# Reading a minibinder's interface with glucosamine 6-phosphate N-acetyltransferase

The surface this binder covers on glucosamine 6-phosphate N-acetyltransferase is mainly a stretch of β-strand and a neighbouring helix. The strand offers backbone groups for hydrogen bonding, while the helix presents leucines among polar and positively charged side chains. The 83-residue minibinder lays its first strand along the target's strand and its helix against the target's helix.

Target sequence: AENMQHLKNPFMILWSLFVVEDTKLGAIVATATLVIEHKFTHSCAKRGRIEDVVVSGDCRGKQLGKLLMSTLTLLSKRLNCYKITLECLPKNVAFYTKFGYSVSEENYMYQRFFN

Starting binder: MAIIASMYLRINDDGDLELTITAYEEDDDEEVYRAFKFIFKDGQLELEEETERDKDGKISDEADRVFRLLREALMEVLKELFR

Here is the predicted structure of the unmutated complex.
Amino acid sequence: AENMQHLKNPFMILWSLFVVEDTKLGAIVATATLVIEHKFTHSCAKRGRIEDVVVSGDCRGKQLGKLLMSTLTLLSKRLNCYKITLECLPKNVAFYTKFGYSVSEENYMYQRFFN
Amino acid sequence: MAIIASMYLRINDDGDLELTITAYEEDDDEEVYRAFKFIFKDGQLELEEETERDKDGKISDEADRVFRLLREALMEVLKELFR
Repeated sequence: AENMQHLKNPFMILWSLFVVEDTKLGAIVATATLVIEHKFTHSCAKRGRIEDVVVSGDCRGKQLGKLLMSTLTLLSKRLNCYKITLECLPKNVAFYTKFGYSVSEENYMYQRFFN
Repeated sequence: MAIIASMYLRINDDGDLELTITAYEEDDDEEVYRAFKFIFKDGQLELEEETERDKDGKISDEADRVFRLLREALMEVLKELFR
């Protein structure tokens, strides 16, 4: 515990929360989250992860989706991330492919804890 | 040891985009952050407000870099999307 200096600069962007509000509607019409992880093993490489993408289903939803996805993708590139990942329903794959995302052959595995 | 950068966009009653970008570190007992408020109007991003809350007036170089990169990325996308 006293030799914490070998980890003296561990950091990550835990949250980059992006919210779009329409004041006429009084509602949040789009959200997304970007998490940046620093990897110790890949020469201190960075990895981005997009979570909780929700966009309004109306006509502006396509533009808001483009705004969020393009911004987060570009930000991750500018932060020198070696990759960026996300999870989506199969029906949304075509949407993300437009931004250069590819379907992974690796599985996402989870374990749920209740209480 | 977390750098948090956030973006809040607001479409106001005139249809203009107001955006607030913040960056801060959650590493010590004291929050240190920078915040900018912009209006995006007629294809231009105009700074309205800048805030910095730290007795020394400074966030870490890494948090500041994340903030600037977020602002630059957003500006680039907005100009392409609304040109």

All the structures and binding outcomes here are computational estimates, and none has been measured. Each candidate makes one or more substitutions in the template, which is the best design so far.

## F82Y

Does F82Y reduce the binder's affinity for the target? No, predicted affinity seems steady, and the template is unchanged. Near the end of the binder's helix, neither Phe82 nor Tyr82 makes a lasting target contact, so the added hydroxyl apparently has little to act on.

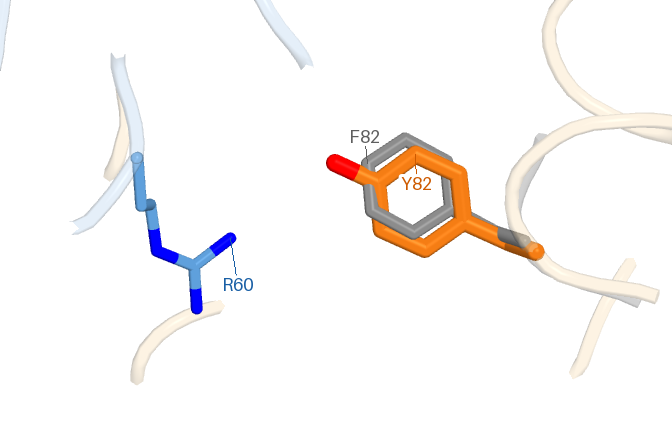
F82Y with target Arg60, showing the old side chain in gray, the new one in orange and the target in blue. Only one of the repeated predictions is pictured each time, with dashes for its possible hydrogen bonds; some don't hold up in repeat predictions, and the text doesn't count them.

## M7L

What happens to binding if we go with M7L? It is predicted to stay roughly the same, so Met7 remains. In the binder's first strand, Met7 pairs its backbone with target Leu17 and Val19 and rests against Phe18. Leucine, similarly hydrophobic, keeps the Val19 and Phe18 contacts, which may be enough to tolerate the lost pairing with Leu17.

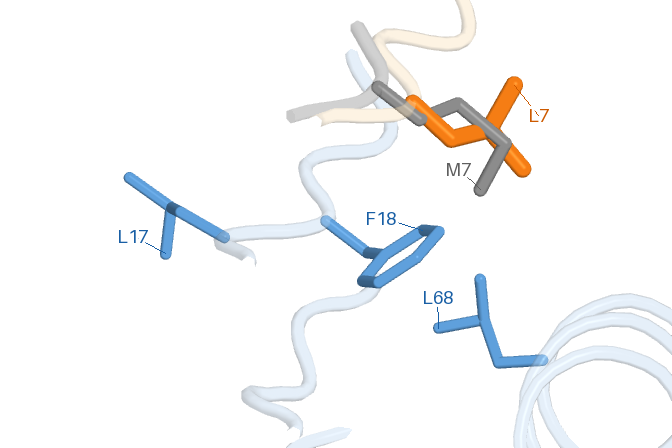
M7L beside target Leu17, Phe18 and Leu68.

## R65M/L74E/E76W

Might R65M/L74E/E76W loosen the binder's hold? Yes, the predicted hold is greatly reduced, and the candidate is dropped. In the template's helix, Arg65 lies near the like-charged target Lys46, Leu74 meets target Thr71, and Glu76 forms a salt bridge with target Arg78. The candidate cannot be placed reliably on the target. Burying a charge at position 74 or losing the salt bridge could be responsible, but the effects cannot be separated.

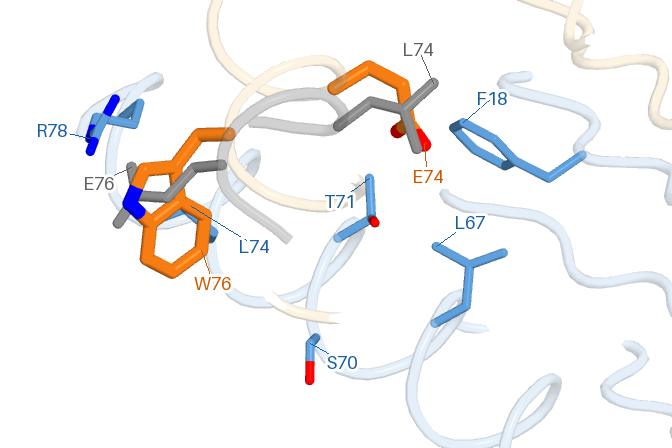
E76W and L74E laid onto the template's pose, with target residues including Phe18, Thr71 and Arg78.

## L70K

Does L70K lower affinity? Yes, predicted affinity falls sharply, so Leu70 stays. This binder helix residue touches target Phe18 and Leu75, spanning strand and helix, and with lysine no dependable binding arrangement emerges. The likely cost is taking a charged group out of water and into a hydrophobic seam.

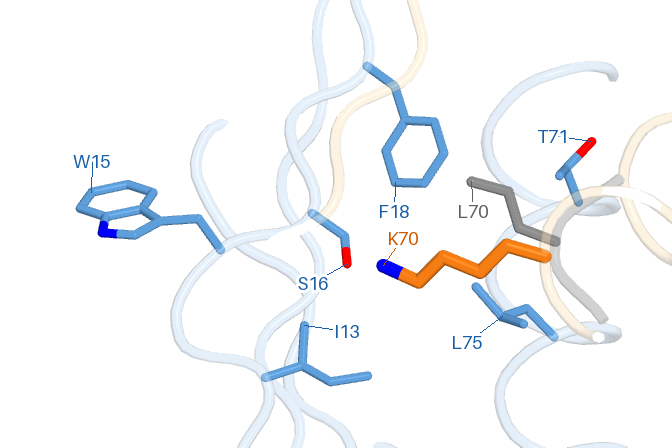
L70K laid onto the template's pose, with target residues including Trp15, Phe18 and Leu75.

## I4L

How does binding respond to I4L? It is roughly unchanged in the prediction, and the template stands. Ile4, in the binder's first strand, lies against target Trp15, whereas leucine only grazes it. Snug side-chain packing here therefore seems to matter little.

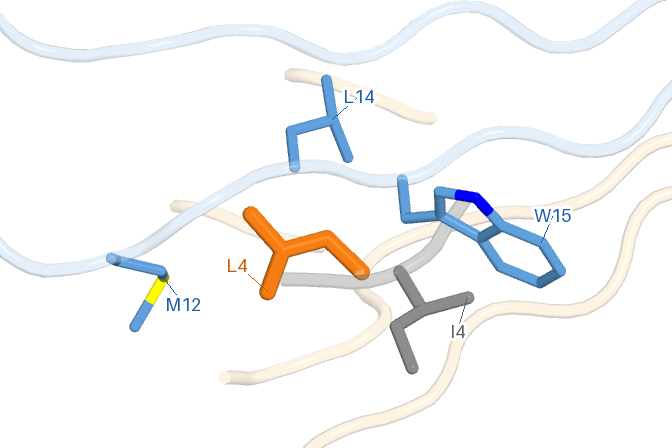
I4L near target Met12, Leu14 and Trp15.

## A5T

Does A5T reduce how well the binder holds on? No, the modelled hold is about the same, and Ala5 is retained. This binder strand residue uses its backbone to hydrogen-bond with target Trp15 and Ser16. Threonine bonds to both and also pairs with target Leu17, a reminder that an added hydrogen bond need not improve a design.

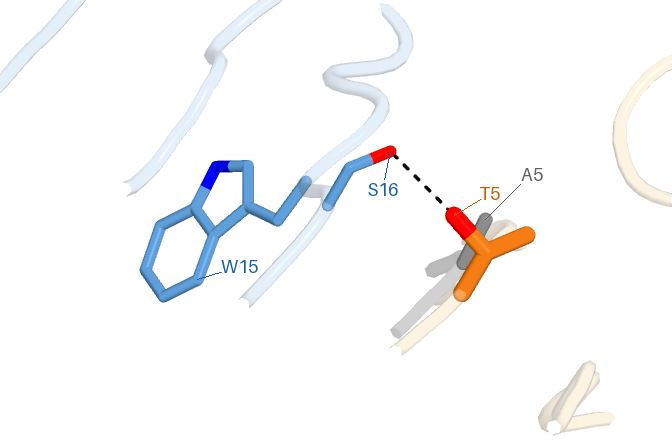
A5T beside target Trp15 and Ser16.

## M7A/V66E/L69M

Does M7A/V66E/L69M cost the binder affinity? Yes, predicted affinity decreases, and the candidate is set aside. Binder Ala7 bonds to the target strand's backbone but lacks methionine's packing against Phe18. In the binder's helix, Met69 loses leucine's contacts with target Arg78 and Leu79, while position 66 goes from brushing target Leu79 to meeting Phe11. The whole binder shifts, perhaps for want of hydrophobic anchoring, though no single substitution can be blamed.

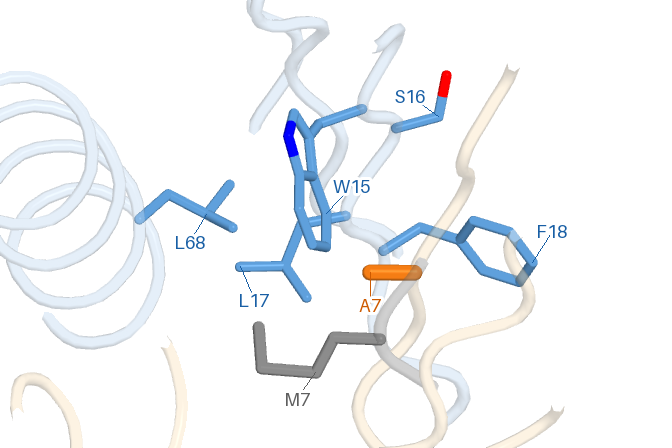
M7A with target Trp15, Ser16, Leu17, Phe18 and Leu68.

## I4F/E62Y/L74Q

What happens if we go with I4F/E62Y/L74Q? Predicted binding gets much weaker, and the template stays. Beforehand, binder Ile4 touches target Trp15, binder Leu74 touches target Thr71, and binder Glu62 has no stable partner. Afterwards, the complex is too uncertain to read. A polar replacement for binder Leu74 again accompanies a large loss, which suggests, without isolating it, a need for a hydrophobic side chain there.

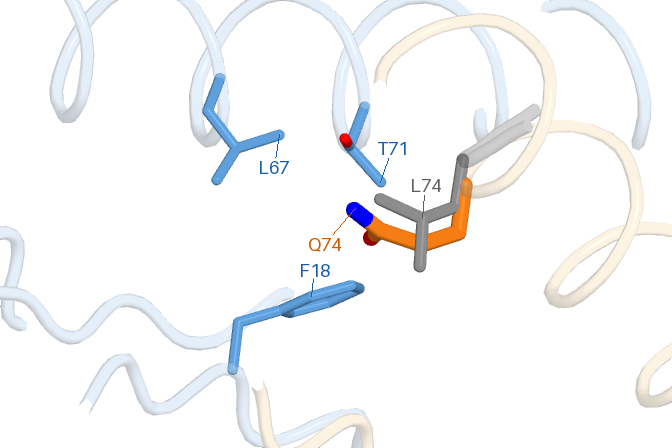
L74Q with target Phe18, Leu67 and Thr71.

## M7I/D13E/A73T

Would M7I/D13E/A73T weaken the hold? No, the predicted hold becomes firmer, and this candidate becomes the template. Binder Ile7 preserves methionine's strand pairing and its contact with target Phe18. In a binder loop, Glu13 rests against target Thr23, where aspartate makes hydrogen bonds.

In the binder's helix, Thr73 keeps alanine's contacts with target Leu74 and Leu75, reaches Thr71 and hydrogen-bonds to Arg78. Threonine's methyl and hydroxyl plausibly suit this mixed surface, but the credit belongs to the substitutions as a group.

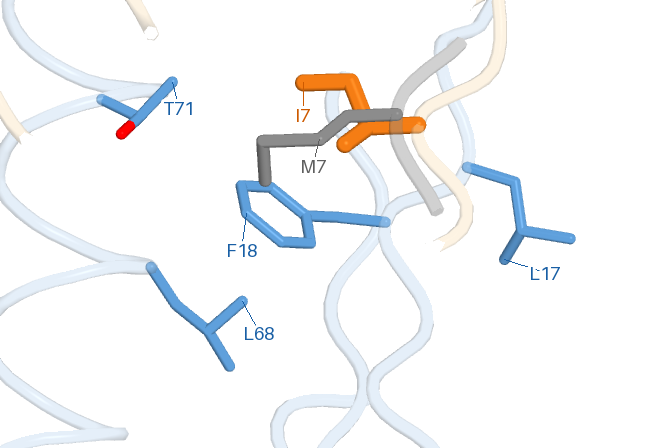
M7I among target Leu17, Phe18, Leu68 and Thr71.

## M1Y/I3L/L78W

Does M1Y/I3L/L78W reduce affinity? No, computed affinity seems steady, and none of these is carried forward. At the binder's tip, Tyr1 skims the target much as methionine does. Binder Leu3 trades isoleucine's contact with target Met12 for Leu14 and pairs with the backbone of Ile13 and Trp15. Binder Trp78 meets target Leu67, as leucine already does. Contacts elsewhere come and go, possibly cancelling out.

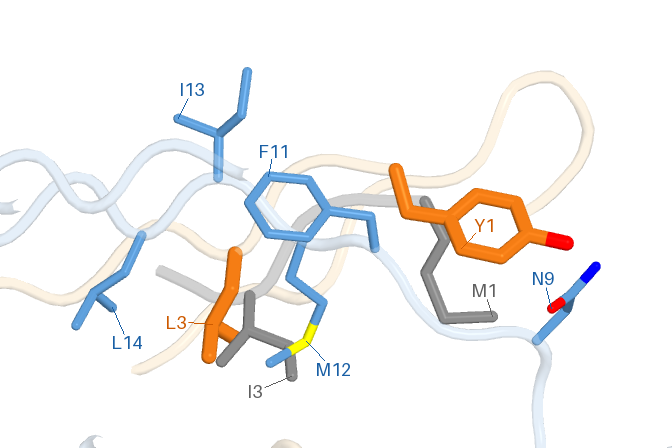
I3L and M1Y with target Asn9, Phe11, Met12, Ile13 and Leu14.

## E62R

What does E62R do to binding? It improves in the prediction, and Arg62 joins the template. In the binder's helix, Glu62 touches target Met12, while arginine reaches His6 as well. Binder Ala2 and Ile3 also gain contacts with target Ile13. Arginine's length may help settle this end of the interface, where it forms no salt bridge with the target.

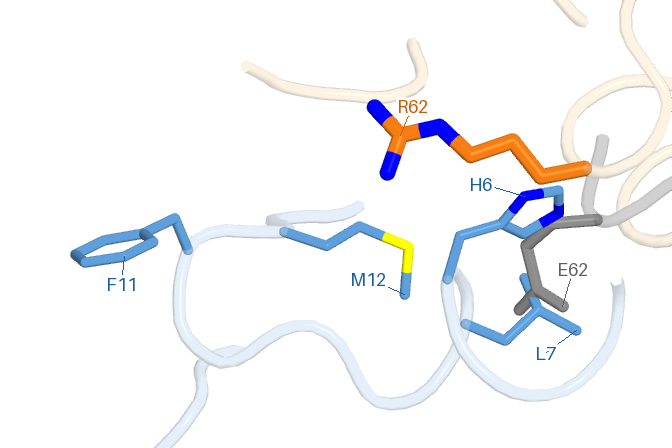
E62R near target His6, Leu7, Phe11 and Met12.

## T73F

Is the hold any looser with T73F? Yes, it is predicted to be far looser, so Thr73 stays. This binder threonine fits among target Thr71, Leu74 and Leu75 and bonds to Arg78, whereas the phenylalanine candidate finds no convincing placement. Since alanine and threonine both fit, the ring is probably too large for the gap between the helices.

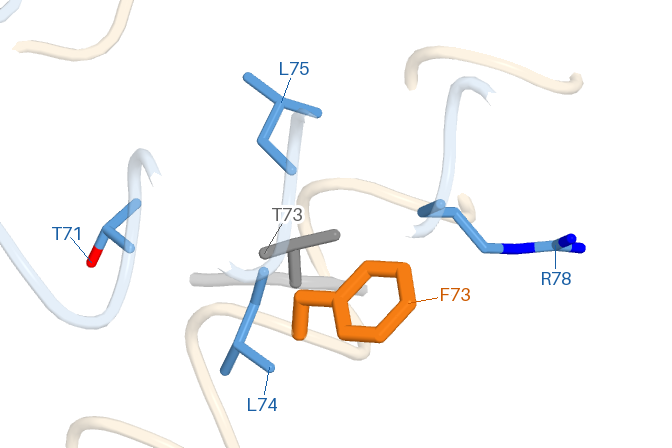
T73F laid onto the template's pose, with target Thr71, Leu74, Leu75 and Arg78.

## A2G/R65I/V66T

Does A2G/R65I/V66T lower affinity? Yes, predicted affinity decreases, and the template is kept. Binder Ala2 sits against target Ile13, which glycine hardly reaches. In the binder's helix, Arg65 lies along target Asn3, Met4 and Leu7, and the shorter isoleucine loses them all. Position 66 only brushes target Leu14 either way. Lost packing is a reasonable explanation, though each substitution's share is unknown.

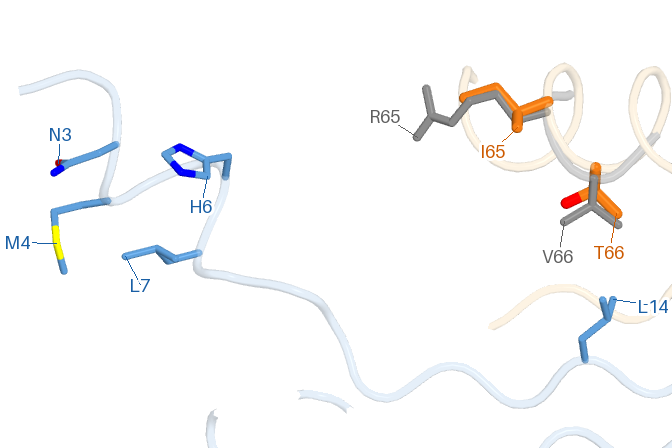
R65I and V66T with target Asn3, Met4, His6, Leu7 and Leu14.

## V77A

What happens to binding with V77A? It is predicted to get weaker, so Val77 remains. This binder helix residue contacts target Leu67, Ser70 and Thr71, and alanine no longer reaches Leu67. Valine's methyl groups appear to supply useful hydrophobic contact with that leucine.

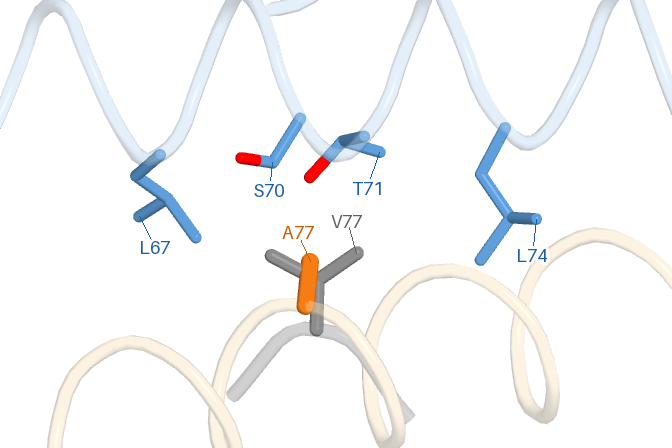
V77A facing target Leu67, Ser70, Thr71 and Leu74.

## R62Y

Might R62Y reduce the binder's hold? Yes, the modelled hold is reduced, and Arg62 stays. Tyrosine keeps target Met12 but loses His6, and the contacts of binder Ala2 and Ile3 with target Ile13 disappear. This undoes gains seen with E62R, suggesting that a rigid ring cannot replace arginine's flexible reach.

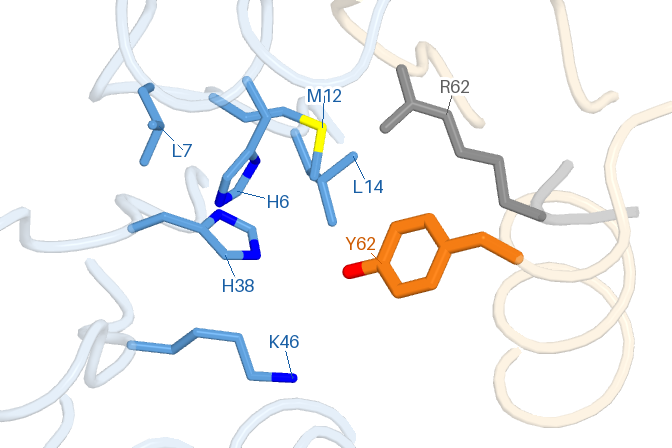
R62Y with target residues including His6, Met12 and Lys46.

## L9A

Does L9A reduce affinity for the target? No, predicted affinity seems to increase, and Ala9 enters the template. In the binder's first strand, both residues pair with the backbone of target Val19 and Glu21 and touch Val20. Elsewhere, binder Ala5 gains a hydrogen bond to target Ser16 and binder Val77 loses target Thr71. Leucine's bulk looks unnecessary, but these contacts do not clearly explain the gain.

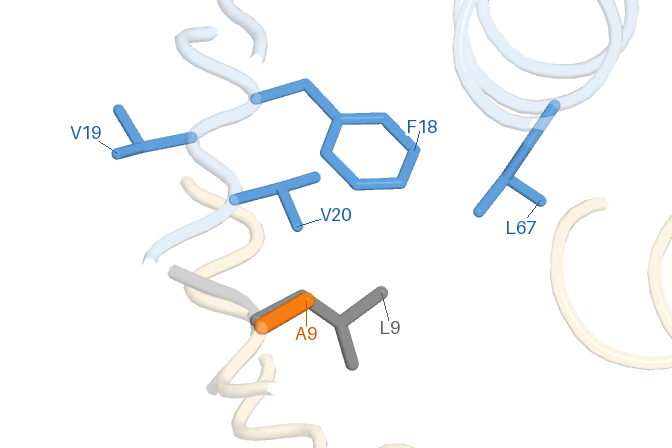
L9A beside target Phe18, Val19, Val20 and Leu67.

## E80R

How does binding fare with E80R? It weakens in the prediction, so Glu80 is kept. This binder helix residue has no persistent target contact, and arginine merely grazes target Leu74. Binder Ala5 loses its bond to target Ser16 while binder Val77 regains Thr71, but the local contacts leave the cause unclear.

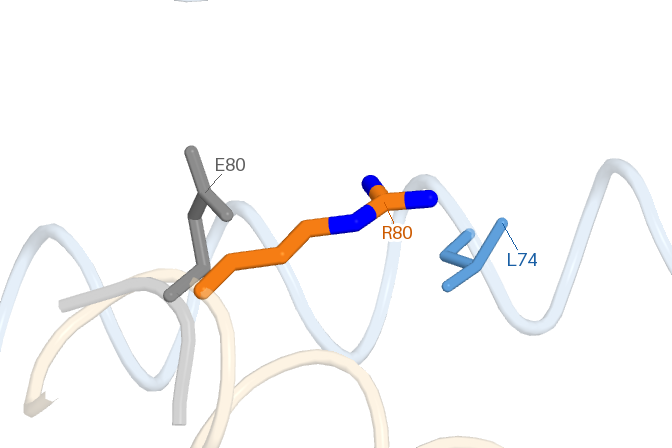
E80R near target Leu74.

## L17E

Does L17E loosen the binder's hold? Yes, the predicted hold is much reduced, and the candidate is discarded. Leu17, in the binder's second strand, lightly touches target Leu67. Glutamate forms a salt bridge with target Arg60, but the binder shifts and its first strand loses contacts with target Ile13, Leu14 and Trp15. The leucine may support the binder's own core, a role that a new charge pair would not replace.

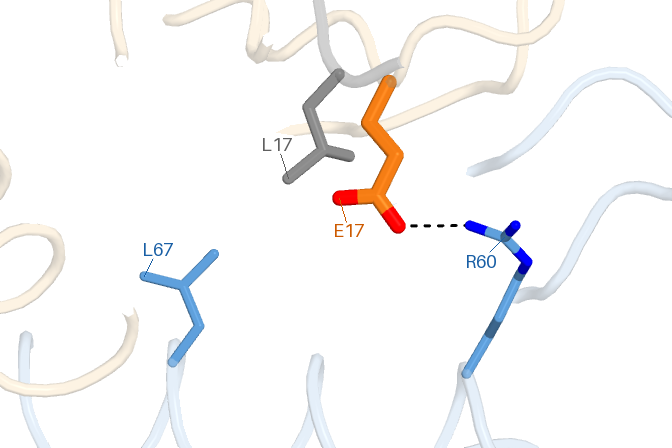
L17E with target Arg60 and Leu67.

## The resulting design and what the target wants

The best design is the L9A candidate, which carries M7I/L9A/D13E/E62R/A73T and is predicted to bind far better than the starting binder.

Final binder: MAIIASIYARINEDGDLELTITAYEEDDDEEVYRAFKFIFKDGQLELEEETERDKDGKISDRADRVFRLLRETLMEVLKELFR

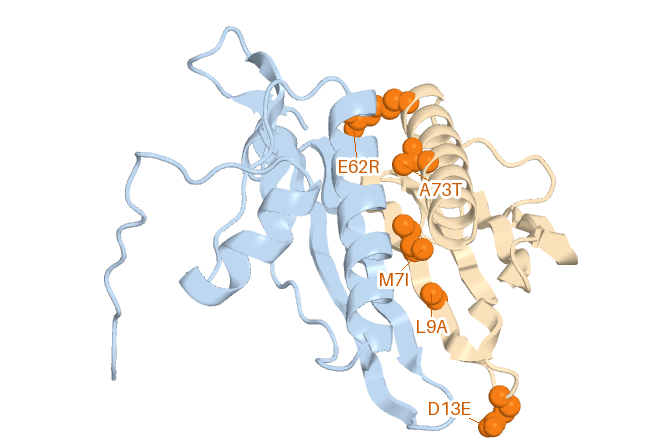
The final complex, with the target in pale blue, the binder in pale orange and the side chains that differ from the start as orange spheres.

The predictions favor a binder strand whose positions 3, 5, 7, 9 and 11 pair with the target's backbone from Ile13 to Thr23. Binder position 7 suits a sizeable hydrophobic side chain against target Phe18, while alanine does better than leucine at position 9.

On the binder's helix, they favor leucines at 69, 70 and 74, although 69 and 74 are only varied alongside other substitutions. Binder Val77, Leu78 and Leu81 cover target Leu67. A small residue suits binder position 73, where threonine joins Glu76 in engaging target Arg78, and arginine outperforms glutamate and tyrosine at 62.

The changes to avoid, by these predictions, are a charge in place of binder Leu17 or Leu70, a large ring at 73, trimming Val77 to alanine, arginine at 80 and, less certainly, a polar residue at 74. Above all, they favor keeping the strands paired and the helices closely fitted.